The target is glutathione S-transferase 1-1 from Papilio.

Target sequence: MTIDYYYMDGSPPCAVVTLTITALGIEDKVKTRRVDEMNDEHLKDDYLKINPQHTAPVIVDDGFALSESRAIAKYLVAKYGNNKYYPQAIKTRALVDQRLDFDIGTLYPKLIDIYFSKILKTPLTEAQLKKMDDALNILNVYLKENKFVVGAELTLADFSLGVCVALMEAFEISIEKYTNIVRWLTLVKSTLPKFEEIITKTTNDGKKLIEIMSKSQ

Starting minibinder sequence: SKYDKMNLPELPDEAYAAAAKVASPGGTEEDFDELRAIVRATFKAQGKPNLSDKTIRDIAKSLAILF

The two are predicted to dock like this:
């Protein structure tokens, strides 16, 4: 049984799924399939049949197609990891889900702002910097007196938020004043297998795309 | 903000929205015109030359990695 994993180089959401596959140790069940967005492979009919959003990541597991990185991570952990990282206790799971929603709705949009700033060569505005500081302060509060973002144990919320913050740092946002985030990210980097390798590859591939755009000036 | 003084659209929210439309299967030439205007206004504010239409379409494609 092989899981087809469609991904784009430099994609932060793909980094979350790659991290999940690695943390579960299921690489031997996964066949990776690179999608070349620069050649419109994400817009072709065969791809749209498995993902009408035309996004990455996408998995296909025995005919079951699923998009959205955070949903894919939950699926993989439930099916292949016995819910390790996605606890079933009602209150704990509700907090994991809330932290993942905080990521997609509040924190991740600030990473998108960073990428746009680099691609368009437009500095982040004071308003954008204020909203980024507000989002990072909220995360810093979640981590006050908590080893990880939900509590004492690593969950999928740490995977998703960890990738987000690590990429912010890799694109030169200083996190030093958020002391709980600094402590936490050090733990995530040391606990999750190949975390830094995955972030480095994602960063380098993203910088290649940004460099290509810059040369067309 | 400096964008208000230059009578420029709000960035990057507008650039993201326009790029997402252009990159979708249902993207129109009007969507591309909007993205082109945003990118050209941004580069003009920086004193930089206009980008080709091909390069602006490549910008839209590259943003697919975010979603």

All structures and changes in binding described here are computed predictions, not measurements.

Q: Leu66, at the end of the binder's third helix, rests against the target's Pro12, Ile112 and Tyr115, and its backbone hydrogen-bonds to Tyr108. What does the mutation L66M do?

A: It gives a predicted loss, so the starting design remains the parent, the design on which the next step builds. The variant cannot be placed reliably on the target. Methionine is also hydrophobic, but its flexible, unbranched chain may fill this spot less well than leucine.

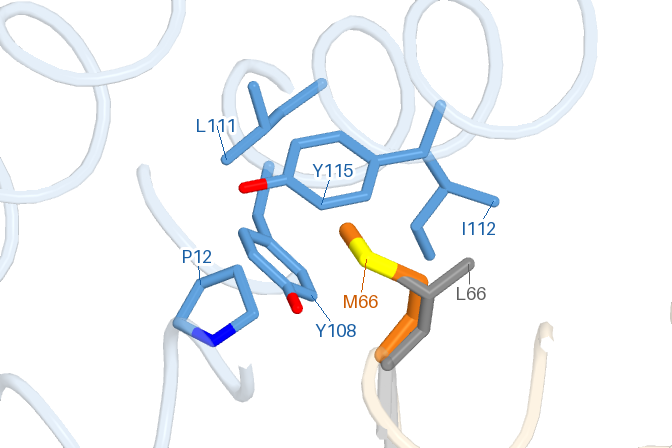
L66M, with the old side chain in gray, the new one in orange, and target residues Pro12, Tyr108, Ile112 and Tyr115 in blue. Here and below, any dashes link polar atoms that lie close in one sampled model; the description keeps to bonds found in a majority of the models.

Q: Tyr16, in the binder's first helix, leans on the target's Phe116. How does Y16K fare?

A: The mutation is predicted to be advantageous, and this variant becomes the parent. Lys16 still touches Phe116 and adds a salt bridge to the target's Asp113. Phe116 also trades its contact with the binder's Pro12 for one with Leu66. Lysine probably suits the site because its carbon chain can lie against the ring while its charged tip reaches the acid.

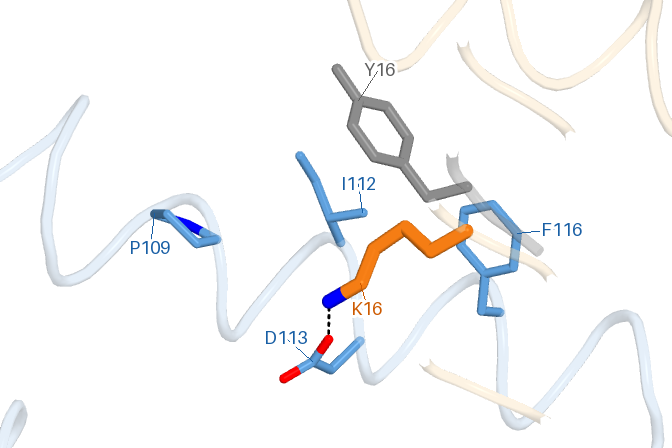
Y16K beside the target's Pro109, Ile112, Asp113 and Phe116.

Q: The binder ends in Phe67, which lies against the target's Ile112. What happens with F67I?

A: The result is a large predicted loss, and the parent keeps Phe67. No dependable binding arrangement emerges, so there are no new contacts to examine. Since isoleucine is just as greasy, the position may need the reach or flat face of an aromatic ring.

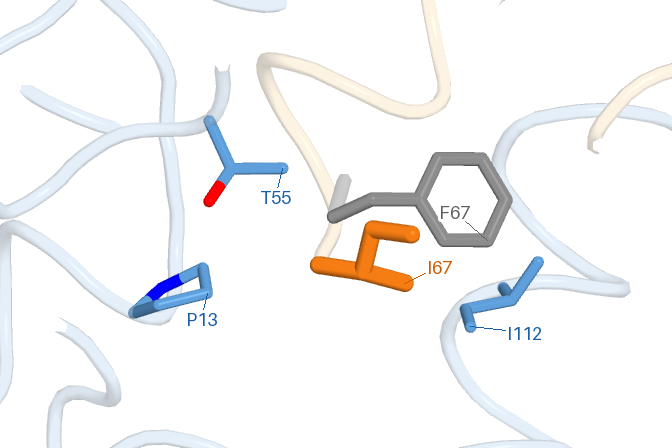
F67I with the target's Pro13, Thr55 and Ile112.

Q: Lys61, in the binder's third helix, touches the target's Met38 and forms a salt bridge with Asp40. What is the effect of K61Q?

A: It is predicted to be very damaging and is not kept. Gln61 holds no lasting contact with the target, and the binder's Asp58 and Ala64 lose touch with the target's Met38 and Glu37, respectively. The shorter, neutral side chain cannot form the salt bridge, which may be what holds this stretch of helix against the target's loop.

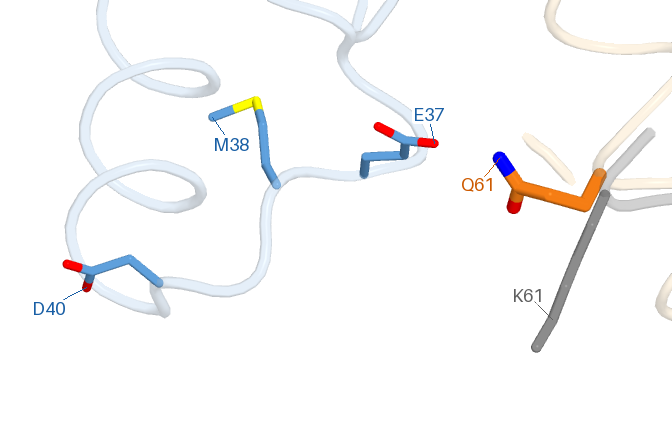
K61Q near the target's Glu37, Met38 and Asp40.

Q: In the parent, Leu66 sits among the target's Pro12, Ile112, Tyr115 and Phe116, with its backbone bonded to Tyr108. How does L66F compare?

A: This step brings a predicted loss, so leucine stays. Phe66 keeps the hydrogen bond and most of the same neighbors, gaining a contact with Tyr108 while losing Phe116. Elsewhere, the binder's Lys48 hydrogen-bonds to the backbone of the target's Leu120. These contacts do not clearly explain the loss, though a rigid ring may fit the space less comfortably.

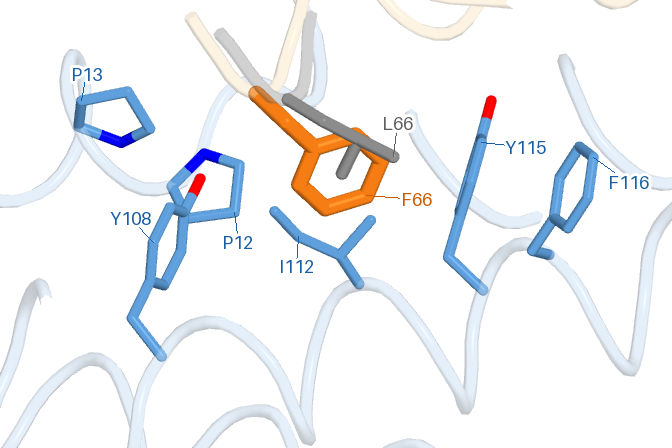
L66F among the target's Pro12, Tyr108, Ile112, Tyr115 and Phe116.

Q: The parent's Lys16, in the first helix, pairs with the target's Asp113 and lies along Phe116. What comes of K16F?

A: A large predicted loss follows, and lysine is retained. Phe16 touches the target's Ile112 and Phe116, and the binder's Thr55 gains a hydrogen bond to the backbone of the target's Ser216, but the salt bridge is gone. Both tyrosine and phenylalanine reach Phe116 yet trail lysine, which suggests that the charge pair is what matters.

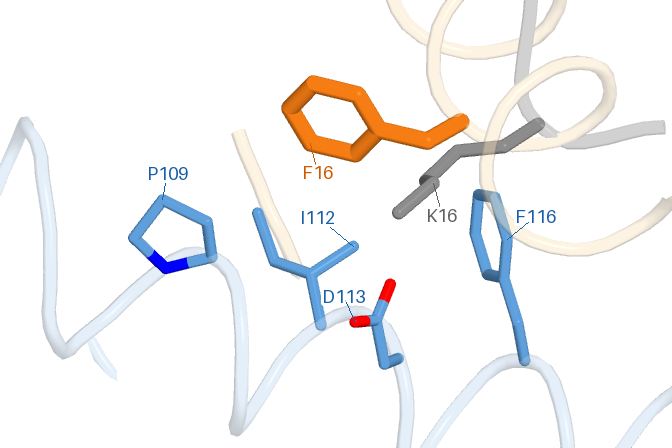
K16F with the target's Pro109, Ile112, Asp113 and Phe116.

Q: The binder's terminal Phe67 has the target's Ile112 as its partner. What does F67Y change?

A: The mutation is predicted to be tolerated, with about the same result as the parent, which stays in place. Tyr67 still meets Ile112, although the binder's Leu66 loses contact with the target's Phe116. Set beside F67I, this suggests that the ring is the useful feature and the added hydroxyl matters little.

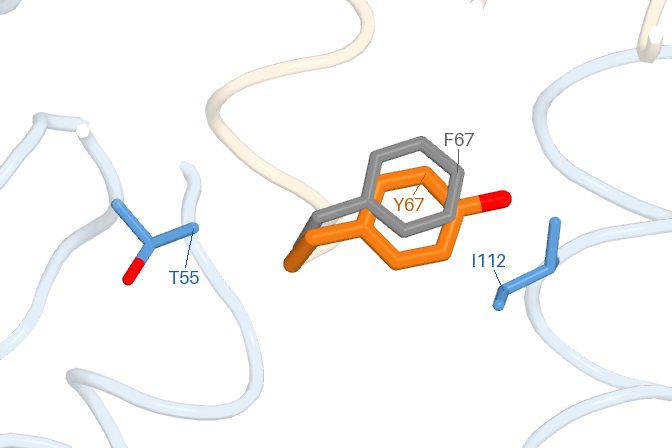
F67Y beside the target's Thr55 and Ile112.

Q: Gln46, in the binder's second helix, only grazes the target's Leu120, Lys121 and Thr122. How does Q46D turn out?

A: It is predicted to be highly damaging and is dropped. The variant has no trustworthy placement on the target, and the parent's faint contacts do not explain so large an effect. Aspartate is shorter, charged and less favorable in a helix, so it might disturb either the binder's own structure or its approach to the target.

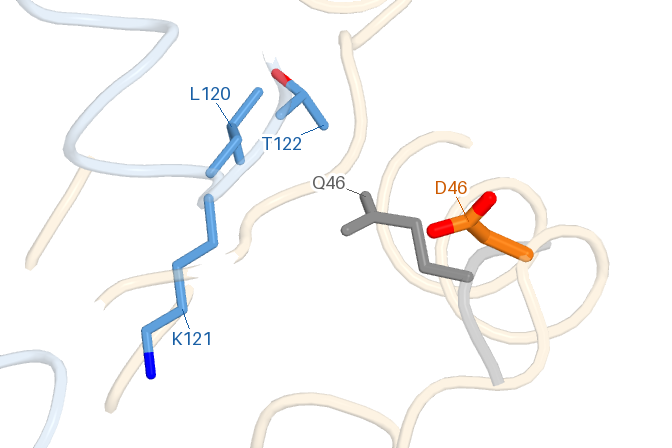
Q46D laid onto the parent's pose, with the target's Leu120, Lys121 and Thr122.

Q: Pro25, in the loop after the binder's first helix, nestles against the target's Leu48 and His54. What follows from P25K?

A: The predicted loss is large, and the parent is unchanged. Lys25 merely brushes the target's Leu43. The binder's Thr42 and Thr55 pick up contacts with the target's Thr122 and Ser216, and binder Ile59 switches from target Met213 to Leu120. Proline's compact, rigid ring probably shapes the loop for this surface in a way that flexible lysine cannot.

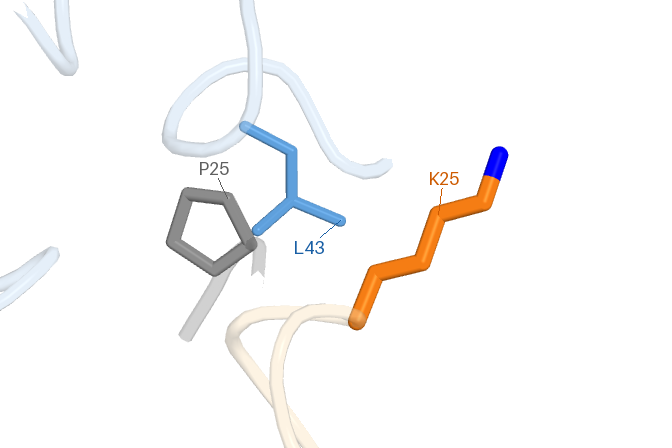
P25K near the target's Leu43, with the parent laid onto the new pose.

Q: Ser62, in the binder's third helix, makes only glancing contact with the target's Met38 and Met213. What does S62T do?

A: It is predicted to be damaging, so serine stays. Thr62 meets the target's Phe116 and Ile119, and the binder shifts. Some new contacts form, but its Lys16 loses both Asp113 and Phe116 on the target, and its Pro25 leaves the target's His54. The extra methyl group may need enough room to push the binder away from those partners.

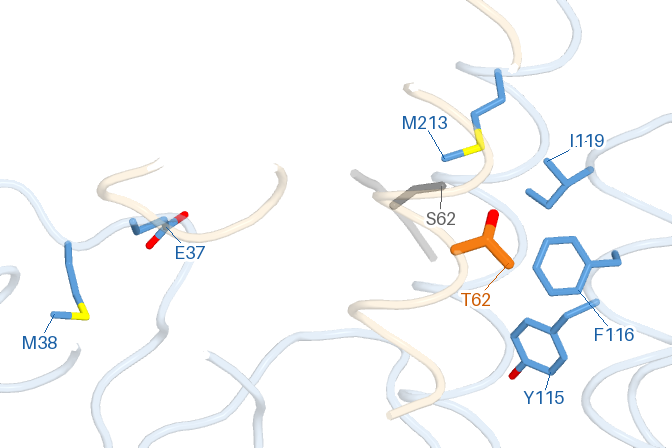
S62T among the target's Met38, Tyr115, Phe116, Ile119 and Met213.

Q: The side chain of the binder's Leu66 is surrounded by the target's Pro12, Ile112, Tyr115 and Phe116. What about L66H?

A: This is a large predicted loss, and the mutation is set aside. The modelled complex is too uncertain to read contacts from. A plausible reason is that histidine brings polar nitrogens into a mostly hydrophobic site, where they would give up water without finding good partners.

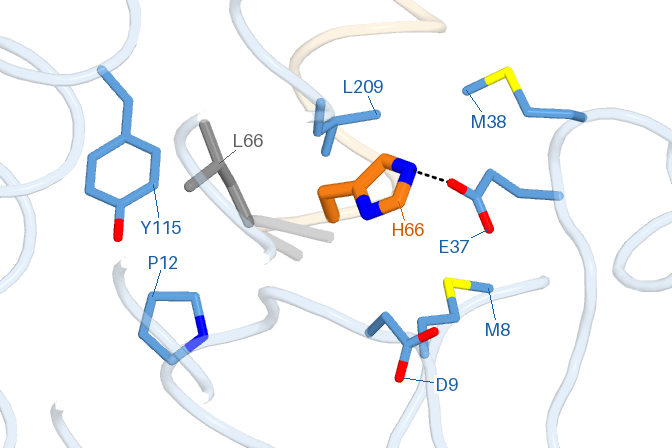
L66H with the target's Met8, Pro12, Glu37, Met38, Tyr115 and Leu209.

Q: Leu63, in the binder's third helix, presses against the target's Phe116. Where does L63K lead?

A: It leads to a large predicted loss and is not carried forward. The binder moves, leaving Lys63 in faint contact with the target's Gln53, His54 and Thr55. The binder's Ile59 now meets Phe116 and its Ala64 forms a backbone hydrogen bond with the target's Ala56, but its Lys16 loses Asp113 and Phe116. A charge on this hydrophobic face is probably too costly to bury.

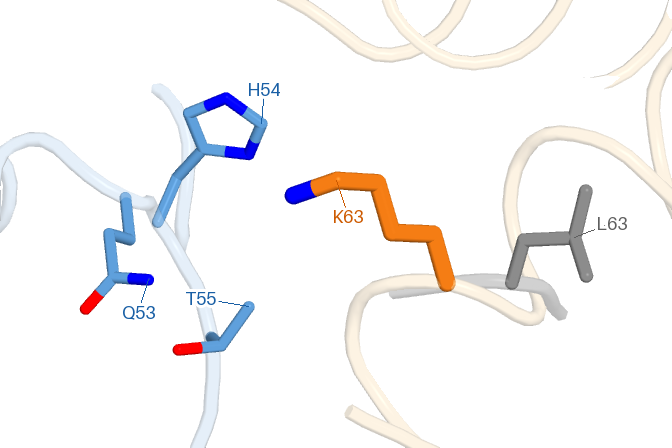
L63K by the target's Gln53, His54 and Thr55, with the parent laid onto the new pose.

Q: The binder's loop residue Pro25 contacts the target's Leu48 and His54. How does P25H fare?

A: A loss is predicted, and proline remains. His25 keeps His54 but not Leu48, and among other changes the backbone of the binder's Ala23 gains a hydrogen bond to the target's His42. Holding on to His54 may be why histidine costs less than lysine, while neither reproduces proline's constraint on the loop.

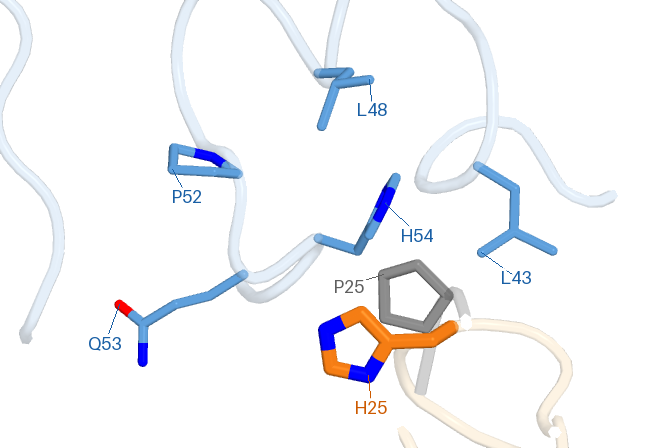
P25H with the target's Leu43, Leu48, Pro52, Gln53 and His54.

Q: Thr42, in the binder's second helix, lies just within reach of the target's Thr122. What is the effect of T42K?

A: The mutation is predicted to be damaging, so the parent stands. Lys42 finds no stable partner on the target, and the contacts offer little explanation for the loss.

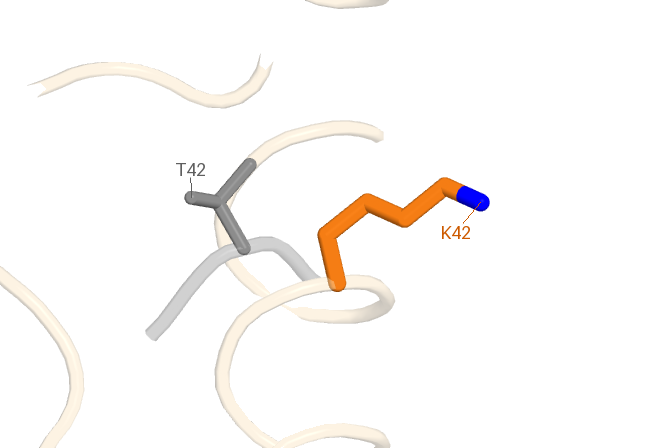
T42K with the parent laid onto the new pose and no target residue close enough to be drawn.

Q: Leu66 links the binder's third helix to the target's Tyr108 through its backbone, and to Pro12, Ile112, Tyr115 and Phe116 through its side chain. What happens with L66P?

A: The step is predicted to be severely damaging, and leucine is kept. No convincing bound arrangement is found. Proline lacks both leucine's reach and a backbone NH, so it probably distorts the end of the helix while leaving the hydrophobic site underfilled.

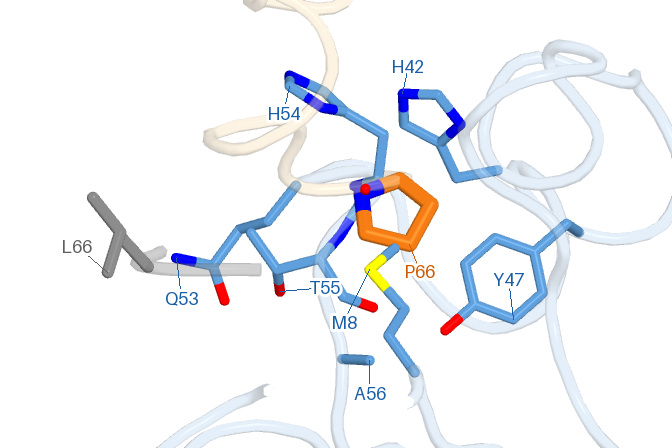
L66P laid onto the parent's pose, with the target's Met8, His42, Tyr47, Gln53, His54 and Thr55.

Q: The binder's own Pro12, in the first helix, only skims the target's Gln128 in the parent. What does P12F do?

A: It produces a large predicted gain, and the variant becomes the parent. Phe12 lies against the target's Asp113, Phe116, Ser117 and Thr122. The binder shifts, bringing its Ala15 onto Phe116 and the backbone of its Val22 into a hydrogen bond with the target's His54. Its Pro25 moves from His54 to Gln53, while its Lys48 and Ile59 let go of the target's Lys121 and Ile119. The large ring probably covers surface that proline cannot reach, and removing proline may also help the helix, though this step cannot separate the two effects.

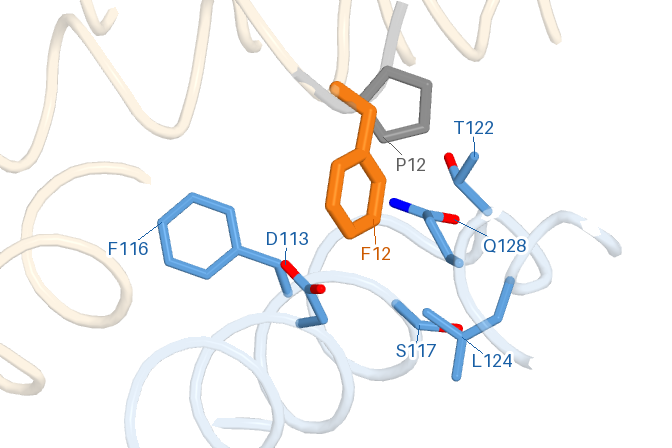
P12F among the target's Asp113, Phe116, Ser117, Thr122, Leu124 and Gln128.

The best design overall carries Y16K and P12F. It shows a large predicted gain over the start, and its interface is modelled with confidence.

Final sequence: SKYDKMNLPELFDEAKAAAAKVASPGGTEEDFDELRAIVRATFKAQGKPNLSDKTIRDIAKSLAILF

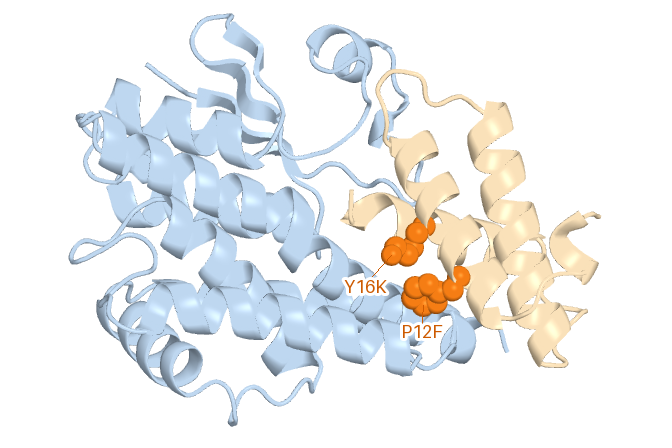
The whole final complex, with the target in pale blue, the binder in pale orange and the side chains changed by P12F and Y16K as orange spheres.

The predictions favor a binder that surrounds the target's Phe116 with nonpolar surface and pairs with the acids at the edges of the site. On the binder's first helix, that means phenylalanine at position 12 and lysine at 16, where one side chain both touches Phe116 and bridges to the target's Asp113. On the third helix, it means lysine at 61 for the target's Asp40, a small serine at 62, and leucine at 63 for the target's Phe116, Ile119 and Leu120. At binder position 66, leucine is preferred to methionine, phenylalanine, histidine and proline, while position 67 favors an aromatic ring, either phenylalanine or tyrosine.

The predictions also favor keeping the binder's Pro25, Thr42 and Gln46, the last of which hydrogen-bonds to the target's Thr122 and the backbone of Leu120 and Lys121 in the final complex. They argue against removing the salt bridges made by Lys16 and Lys61, placing charged or polar side chains at binder positions 63 and 66, and assuming that a residue in light contact is free to take any side chain.